# Nanobody variants against a Thalassotalea STAS/SEC14 domain-containing protein

The nanobody covered a patch of β-strands, with adjoining loops and part of a helix, on a STAS/SEC14 domain-containing protein from Thalassotalea. Acidic side chains lay next to hydrophobic ones on this surface. Every structure and outcome described here was computed, and none was measured.

Target sequence: MLNVTLQPNYGVVIFELDGQLSVQDFIHAAHKIDPYIDHAGGLKGGLVCVLGWPVWESFAAFSQHLAFIRNHHHHMAKVAIVSNSTSFKLFAPIYGTSLQCQIKCFAIDAIESGKDWILAD

Starting nanobody: EVQLVESGGGLVQPGGSLTLSCAASGFTFSDYYMAWYRQAPGKKRELVAFISIGGNAHYMDSVKGRFTISRDNAKNSVYLQMNSLRAEDTAVYYCAARPGIYLPWSWGQGTLVTVSS

A model of the two together, with the target as the first chain:
């Protein structure tokens, strides 16, 4: 499951990854954030909450996830990854695609610190 | 309206075990994150354990390996199994529920756990 919440007043998007991911999850995510990015010119940041290890339904879902990351990271100044400390290596593919944004990892109980970091200049 | 009713608190000796229960009503339980918080006298309320909508559990470091959070969506209930209890676990324990990670928690009334020799 991928839940996407846009906070337009802050320029922040919140992603909640909790287990199984589908192609449709990423299509819905793009539909939700793309109009804001087009209108506002980008996001201040994304808060990526890894609440359960992602399990892709198919290779197509995995490919769509990678495409979503590649297509959207350029539109985010900062990306906060929220996960337990034992999961930080799981984000190595994300680090490989994050050439134009700042990325910082936060513990699962530090979600507010992640959001605060995104909003700080 | 979110309603959360905790039970199972009491007096227990160090090294003992206790199971807390939280009965939930007034919302679609399977769509909510659930958590246990605790507040010791003179201290801030702190996260003890958190369970996601998908059933993935997360714990503060001081309770890892001793406490287990679980949920039963059929019974609209969340549980905290507390083993190897210590005096520092003495607190009022609160059940909490929210429909999104960024939203404020709704709280129960709390149940007192006292660990004393």

Numbering is sequential along each chain and follows no antibody scheme. At the start, the binder's CDR2 hydrogen-bonded to target Asp18 and leaned on Leu51, while CDR1 and CDR3 converged on target Glu16. Each round altered the baseline, the best design up to that point.

## Round 1: Y33N, R98I

With Y33N and R98I, predicted affinity fell sharply. Binder Tyr33 had hydrogen-bonded to target Glu16 and rested against Leu51, whereas binder Arg98 only grazed target Ile111. The variant could not be placed reliably. Asparagine probably lacked the ring's reach, although either change could have caused the loss.

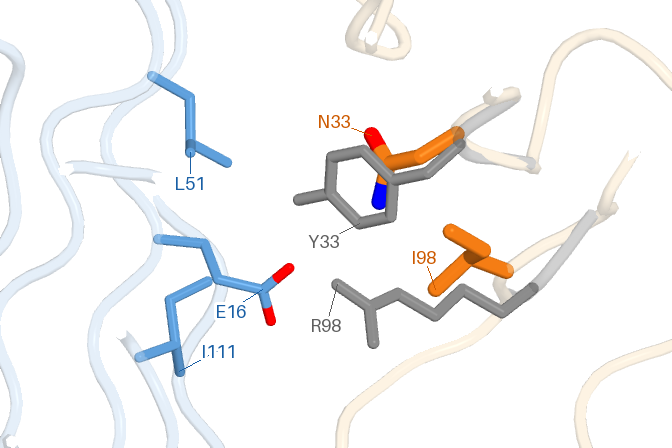
Y33N and R98I are overlaid on the baseline pose near target Glu16, Leu51 and Ile111, with old side chains in gray, new ones in orange and target residues in blue. Each close-up shows one of several predicted models, with close polar atoms joined by dashes; the text follows the consensus of the predictions, so the two can differ.

## Round 2: S52T, G54A, H58F

The combination of S52T, G54A and H58F scored level with the baseline and was not kept. Binder Thr52 and Ala54 preserved the hydrogen bonds to target Asp18 and added packing against it. Binder Phe58 lay against target Leu51 and Asn84, giving up histidine's contact with Ile108 and its hydrogen bond to the Leu51 backbone. Binder Asn56 bonded to that backbone instead, perhaps compensating.

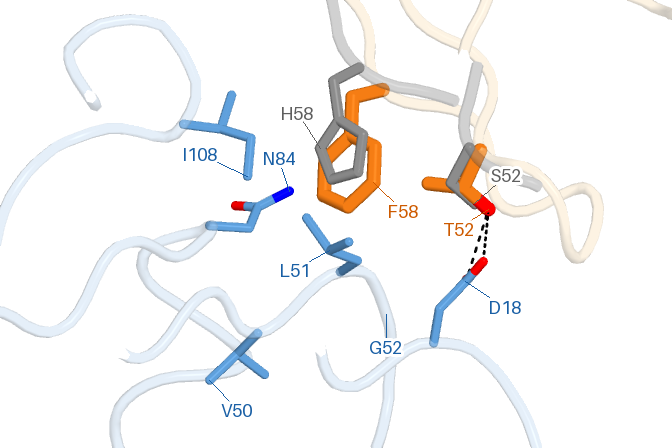
H58F and S52T are shown with target Asp18, Leu51, Asn84 and Ile108.

## Round 3: R98S, Y102N

R98S with Y102N was predicted to destabilize the complex severely. In CDR3, Tyr102 had lain across target Thr5 and Ile14, a surface that a small polar amide would probably cover poorly. No dependable pose emerged, and the cost of removing binder Arg98 could not be separated out.

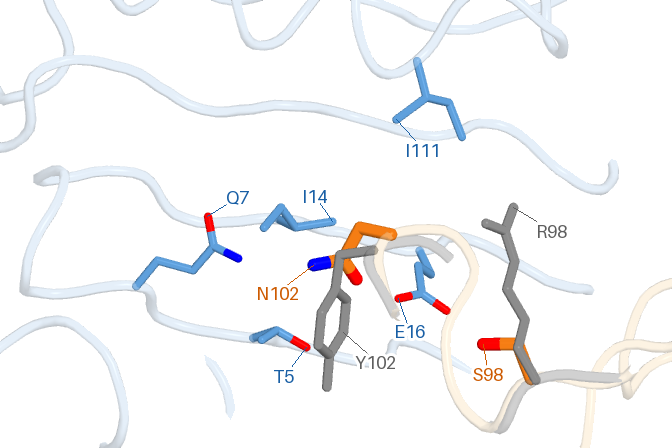
Y102N and R98S appear beside target Thr5, Ile14 and Ile111.

## Round 4: H58D, Y102F

The modelled interaction became much weaker with H58D and Y102F. Phenylalanine retained the aromatic ring in CDR3, while aspartate put a negative charge where binder His58 had met the target's Leu51 backbone and Ile108. The aspartate was chemically the likelier cause, but the changes came together and the new contacts were uncertain.

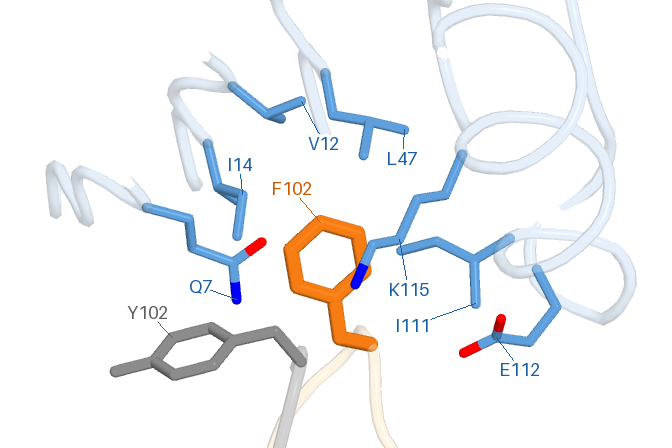
Y102F is shown among target Gln7, Val12, Ile14 and Lys115.

## Round 5: R98D, Y102L

A variant carrying R98D and Y102L scored below the baseline. Leucine offered a nonpolar replacement for the ring beside target Ile14, while aspartate reversed a CDR3 charge facing an acidic surface. Repulsion was plausible, though no trustworthy pose supported it.

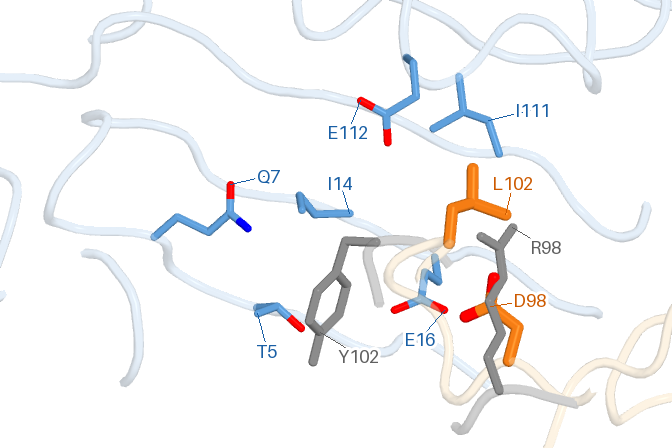
Y102L and R98D are laid onto the baseline pose near target Ile14, Glu16, Ile111 and Glu112.

## Round 6: H58F, R98K, L103E

Predicted affinity fell when H58F, R98K and L103E were combined. The phenylalanine had been tolerated in round 2, and lysine conserved arginine's charge. Binder Leu103 had made no consistent target contact, so glutamate there may have acted through charge or loop shape. The binder's placement was too uncertain to tell.

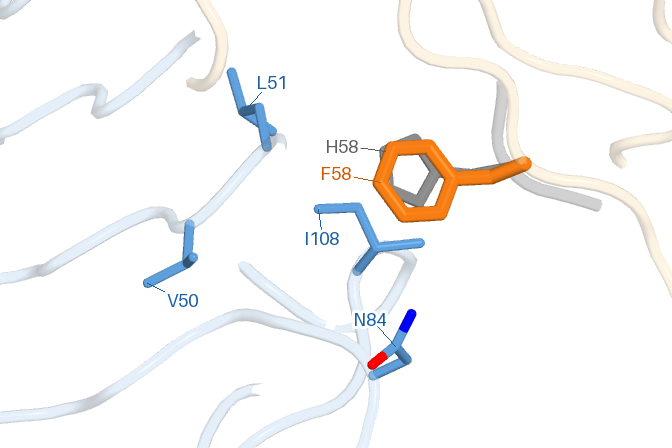
H58F is drawn with target Val50, Leu51, Asn84 and Ile108.

## Round 7: G100I

On its own, G100I weakened the modelled interaction. Gly100 in CDR3 had only brushed target Glu16, and the variant had no reliable pose. A branched hydrocarbon could offer that carboxylate no polar partner and may also have strained the loop.

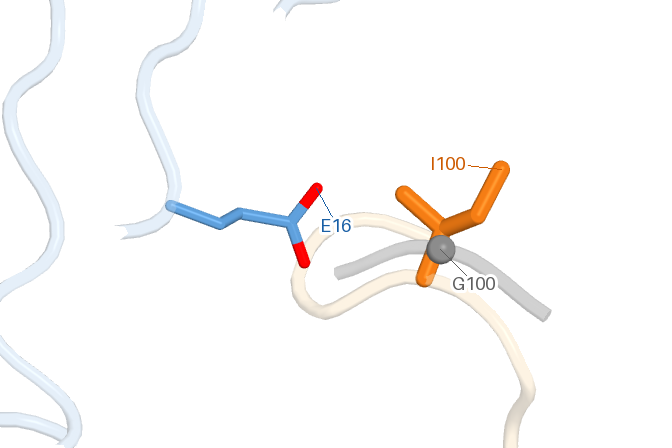
G100I is shown next to target Glu16.

## Round 8: I53D

The single change I53D scored far below the baseline. Ile53 in CDR2 had touched target Met1, in the loop that gripped target Asp18. Although the new geometry was unresolved, aspartate plausibly traded nonpolar contact for repulsion between acids.

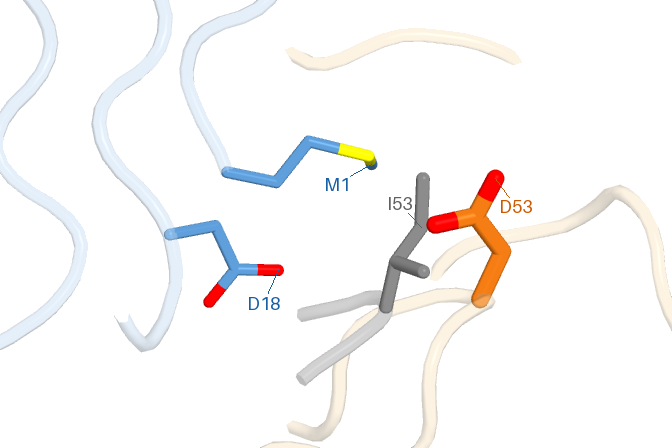
I53D appears with target Met1 and Asp18.

## Round 9: I53E

I53E lowered predicted affinity steeply. Glutamate's extra methylene did not rescue the position beside target Met1, and again no convincing pose formed. The similar results for both acids suggested that charge near target Asp18 mattered more than length.

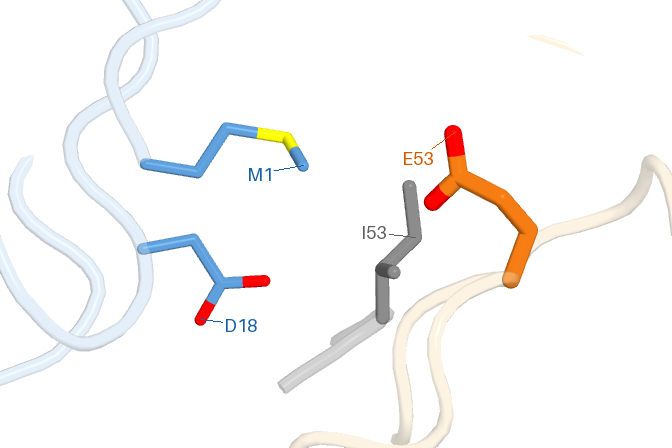
I53E is drawn beside target Met1 and Asp18.

## Round 10: Y102W

Y102W left predicted affinity about the same, so the baseline stood. Tryptophan left target Thr5, kept Ile14 and spread over Gln7, Val12, Leu47, Lys115 and Leu119, with a backbone hydrogen bond to Lys115. Meanwhile, binder Ile101 lost its backbone bond to target Glu16, and binder Ile53 parted from target Met1. These losses may have cancelled the broader packing.

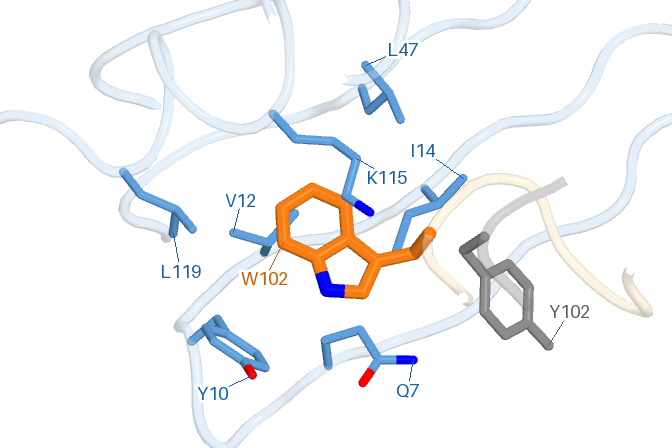
Y102W is shown among target Gln7, Val12, Ile14, Leu47, Lys115 and Leu119.

## Round 11: I53D, I101R, Y102Q

Together, I53D, I101R and Y102Q were predicted to destabilize the complex greatly. Binder Ile101 had nestled against target Cys49, Leu51 and Ile111, an unpromising environment for arginine's charge. However, the pose was unreliable and I53D had been very costly alone, so the CDR3 changes could not be judged.

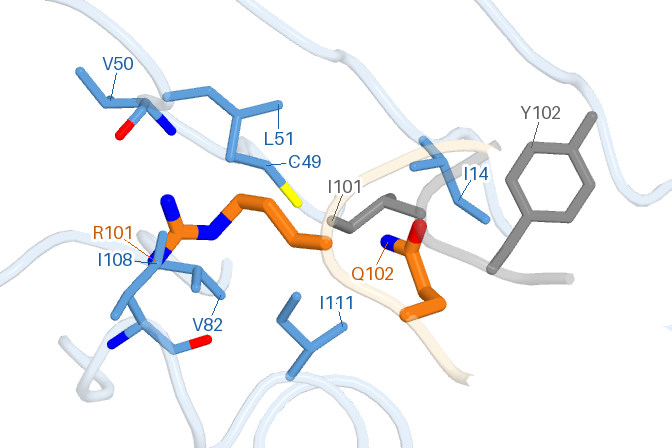
I101R and Y102Q are overlaid on the baseline pose near target Ile14, Cys49, Leu51 and Ile111.

## Round 12: G100R

With G100R, predicted affinity rose sharply, and the variant became the baseline. Where glycine had scarcely reached target Glu16, arginine formed a salt bridge with it. Given the loss with isoleucine in round 7, the position appeared to reward a long, flexible, positive side chain rather than bulk alone.

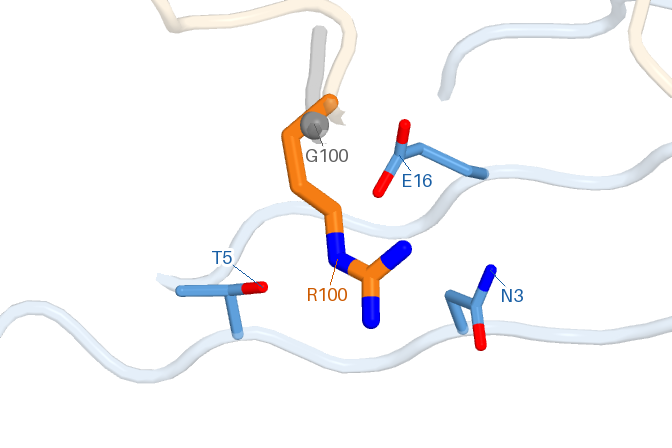
G100R is shown with target Asn3, Thr5 and Glu16.

## Round 13: A57T, P99L

A57T and P99L made no appreciable difference to the modelled interaction and were dropped. Neither binder position, in CDR2 and CDR3 respectively, held a steady target contact before or after. Elsewhere, binder Arg100 gained a hydrogen bond to target Asn3, while binder Phe50 lost touch with target Ile108.

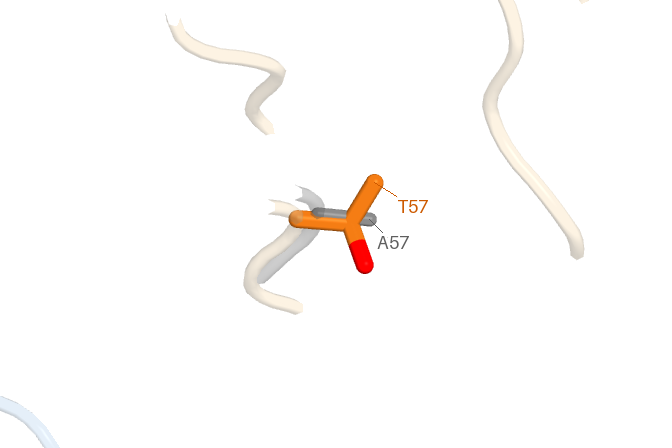
A57T is shown with no target residue close enough to draw.

## Round 14: I101L

The I101L variant scored on a par with the baseline and did not replace it. Leucine kept the backbone hydrogen bond to target Glu16 and the packing against Cys49 and Leu51, but no longer met Ile111. Binder Ser52 and Asn56 gained contact with target Leu51. Either aliphatic isomer seemed to suit this hydrophobic patch.

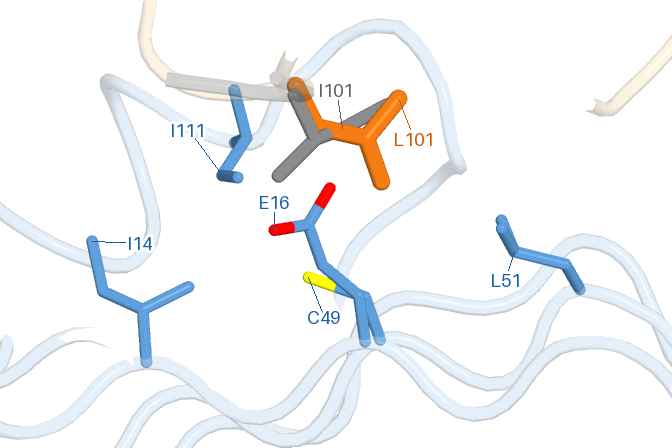
I101L appears among target Glu16, Cys49, Leu51 and Ile111.

## Round 15: Y33H, G54A, Y102M

Together, Y33H, G54A and Y102M were predicted to stabilize the complex, and all were carried forward. Binder His33 kept the hydrogen bond to target Glu16 without tyrosine's packing, and binder Ala54 added contact with target Asp18. Binder Met102 left target Thr5 and lay against Ile14, Ile111 and Lys115, where a flexible nonpolar chain may have fitted well.

No single change could be credited. Binder Arg100 also lost its salt bridge to target Glu16, suggesting that this pairing was not indispensable.

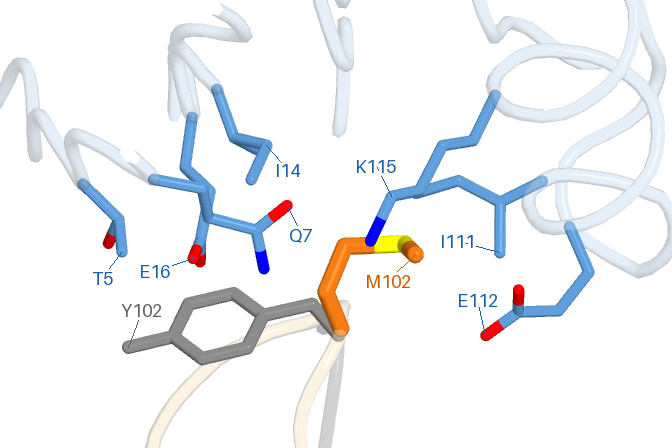
Y102M is drawn with target Thr5, Ile14, Ile111 and Lys115.

## Round 16: I101L, M102I

The modelled interaction grew stronger with I101L and M102I, giving a new baseline. Binder Leu101 retained target Glu16, Cys49 and Leu51 but released Ile111, while binder Ile102 retained target Ile14 and Ile111 but released Lys115. Binder Phe50 also lost contact with target Leu51, so the contacts did not explain the gain. Since I101L had been neutral earlier, the benefit may have come from Ile102 or from the neighbours' combined fit.

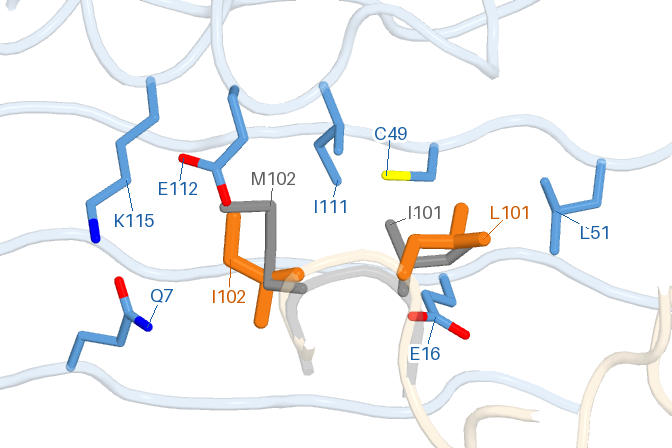
I101L and M102I are shown near target Glu16, Cys49, Leu51, Ile111 and Lys115.

## Round 17: H33K, A54K, L101H

Combining H33K, A54K and L101H sent predicted affinity far below the baseline. The lysines replaced residues that had bonded to target Glu16 and Asp18, yet complementary charge did not yield a credible pose. They may have been too long, or histidine too polar for target Cys49 and Leu51.

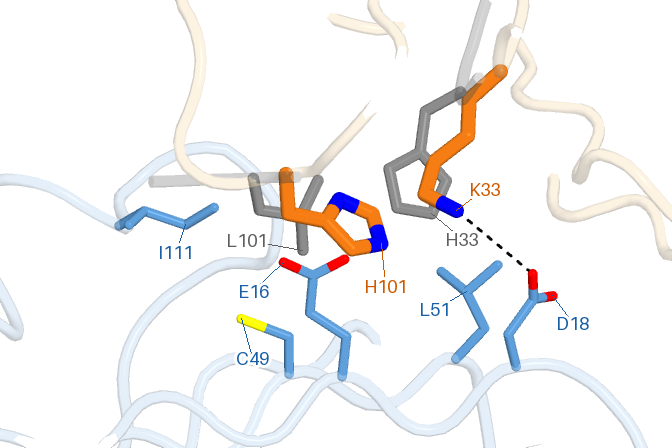
L101H and H33K appear with target Glu16, Asp18, Cys49 and Leu51.

## Round 18: S52Y, H58D, L101Y

S52Y, H58D and L101Y greatly weakened the modelled interaction. Tyrosines may have crowded the places where binder Ser52 had bonded to target Asp18 and binder Leu101 had met target Cys49 and Leu51. H58D again accompanied a large loss, but it was never tested alone, and this pose was also uncertain.

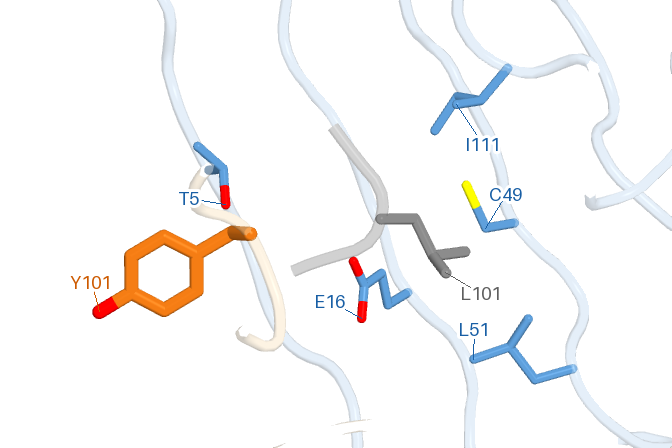
L101Y is laid onto the baseline pose beside target Glu16, Cys49, Leu51 and Ile111.

## Round 19: A54Y, H58Q, L101F

The variant with A54Y, H58Q and L101F scored far below the baseline. Binder Tyr54 reached target Met1 and Gly19, binder Gln58 bonded to the target backbone at Val50, Leu51 and Asn84, and binder Phe101 added target Val82, Ile108 and Ile111. Even the salt bridge from binder Arg100 to target Glu16 returned.

However, binder positions 53 and 54 lost their backbone hydrogen bonds to target Asp18, and binder Ser52 and Asn56 no longer packed against target Leu51. The added bulk may have displaced CDR2, at a cost the new contacts could not repay.

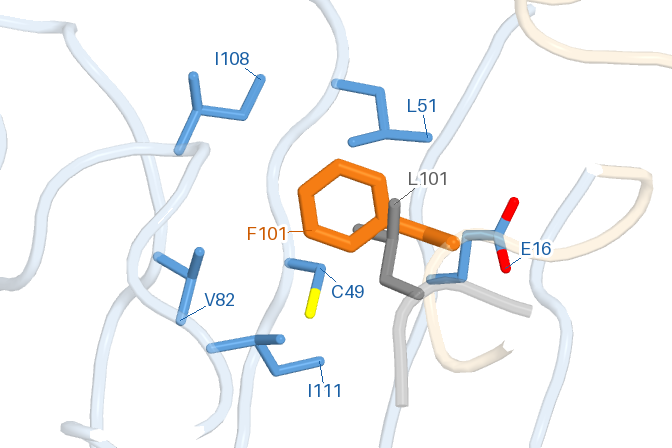
L101F is shown among target Cys49, Leu51, Val82, Ile108 and Ile111.

## The resulting design

The round 16 variant was the best overall, scoring far above the start with a confidently predicted interface. Relative to the start, it carried Y33H, G54A, G100R, I101L and Y102I.

Final nanobody: EVQLVESGGGLVQPGGSLTLSCAASGFTFSDYHMAWYRQAPGKKRELVAFISIAGNAHYMDSVKGRFTISRDNAKNSVYLQMNSLRAEDTAVYYCAARPRLILPWSWGQGTLVTVSS

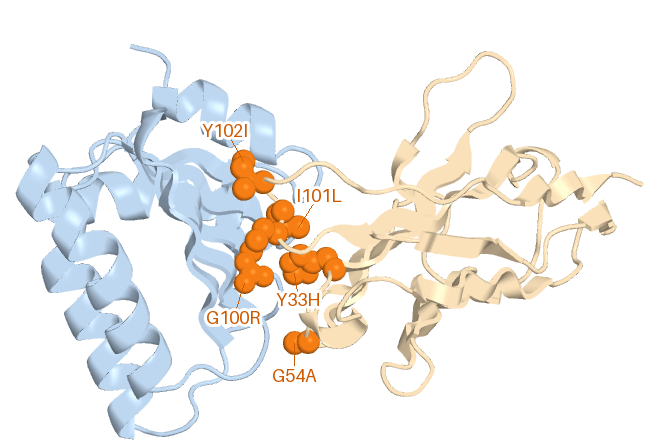
The whole complex is shown with the target in pale blue, the binder in pale orange and side chains that differ from the start as orange spheres.

## What the target wanted from a binder

The predictions favored polar partners for the target's exposed acids. Target Asp18 was held by a compact CDR2, through Ser52, Asn56 and the backbone of Ile53 and Ala54. Target Glu16 took hydrogen bonds from binder His33 and the Leu101 backbone. Arginine at binder position 100 gave the only gain traceable to a single change, first pairing with target Glu16 and finally with Asn3.

On the hydrophobic surface, the predictions favored medium-sized aliphatic side chains: binder Leu101 against target Cys49 and Leu51, and binder Ile102 against target Ile14 and Ile111. Binder His58 combined a hydrogen bond to the target's Leu51 backbone with packing against Ile108.

The clearest things to avoid were an acid at binder position 53 and isoleucine at 100. Less certainly, because the changes came in groups, the predictions disfavored aspartate at 58, replacement of Arg98, large residues at 52 or 54, and charged, polar or aromatic residues at 101. Broader packing brought no predicted benefit when it came with the loss of backbone hydrogen bonds to target Glu16 or Asp18.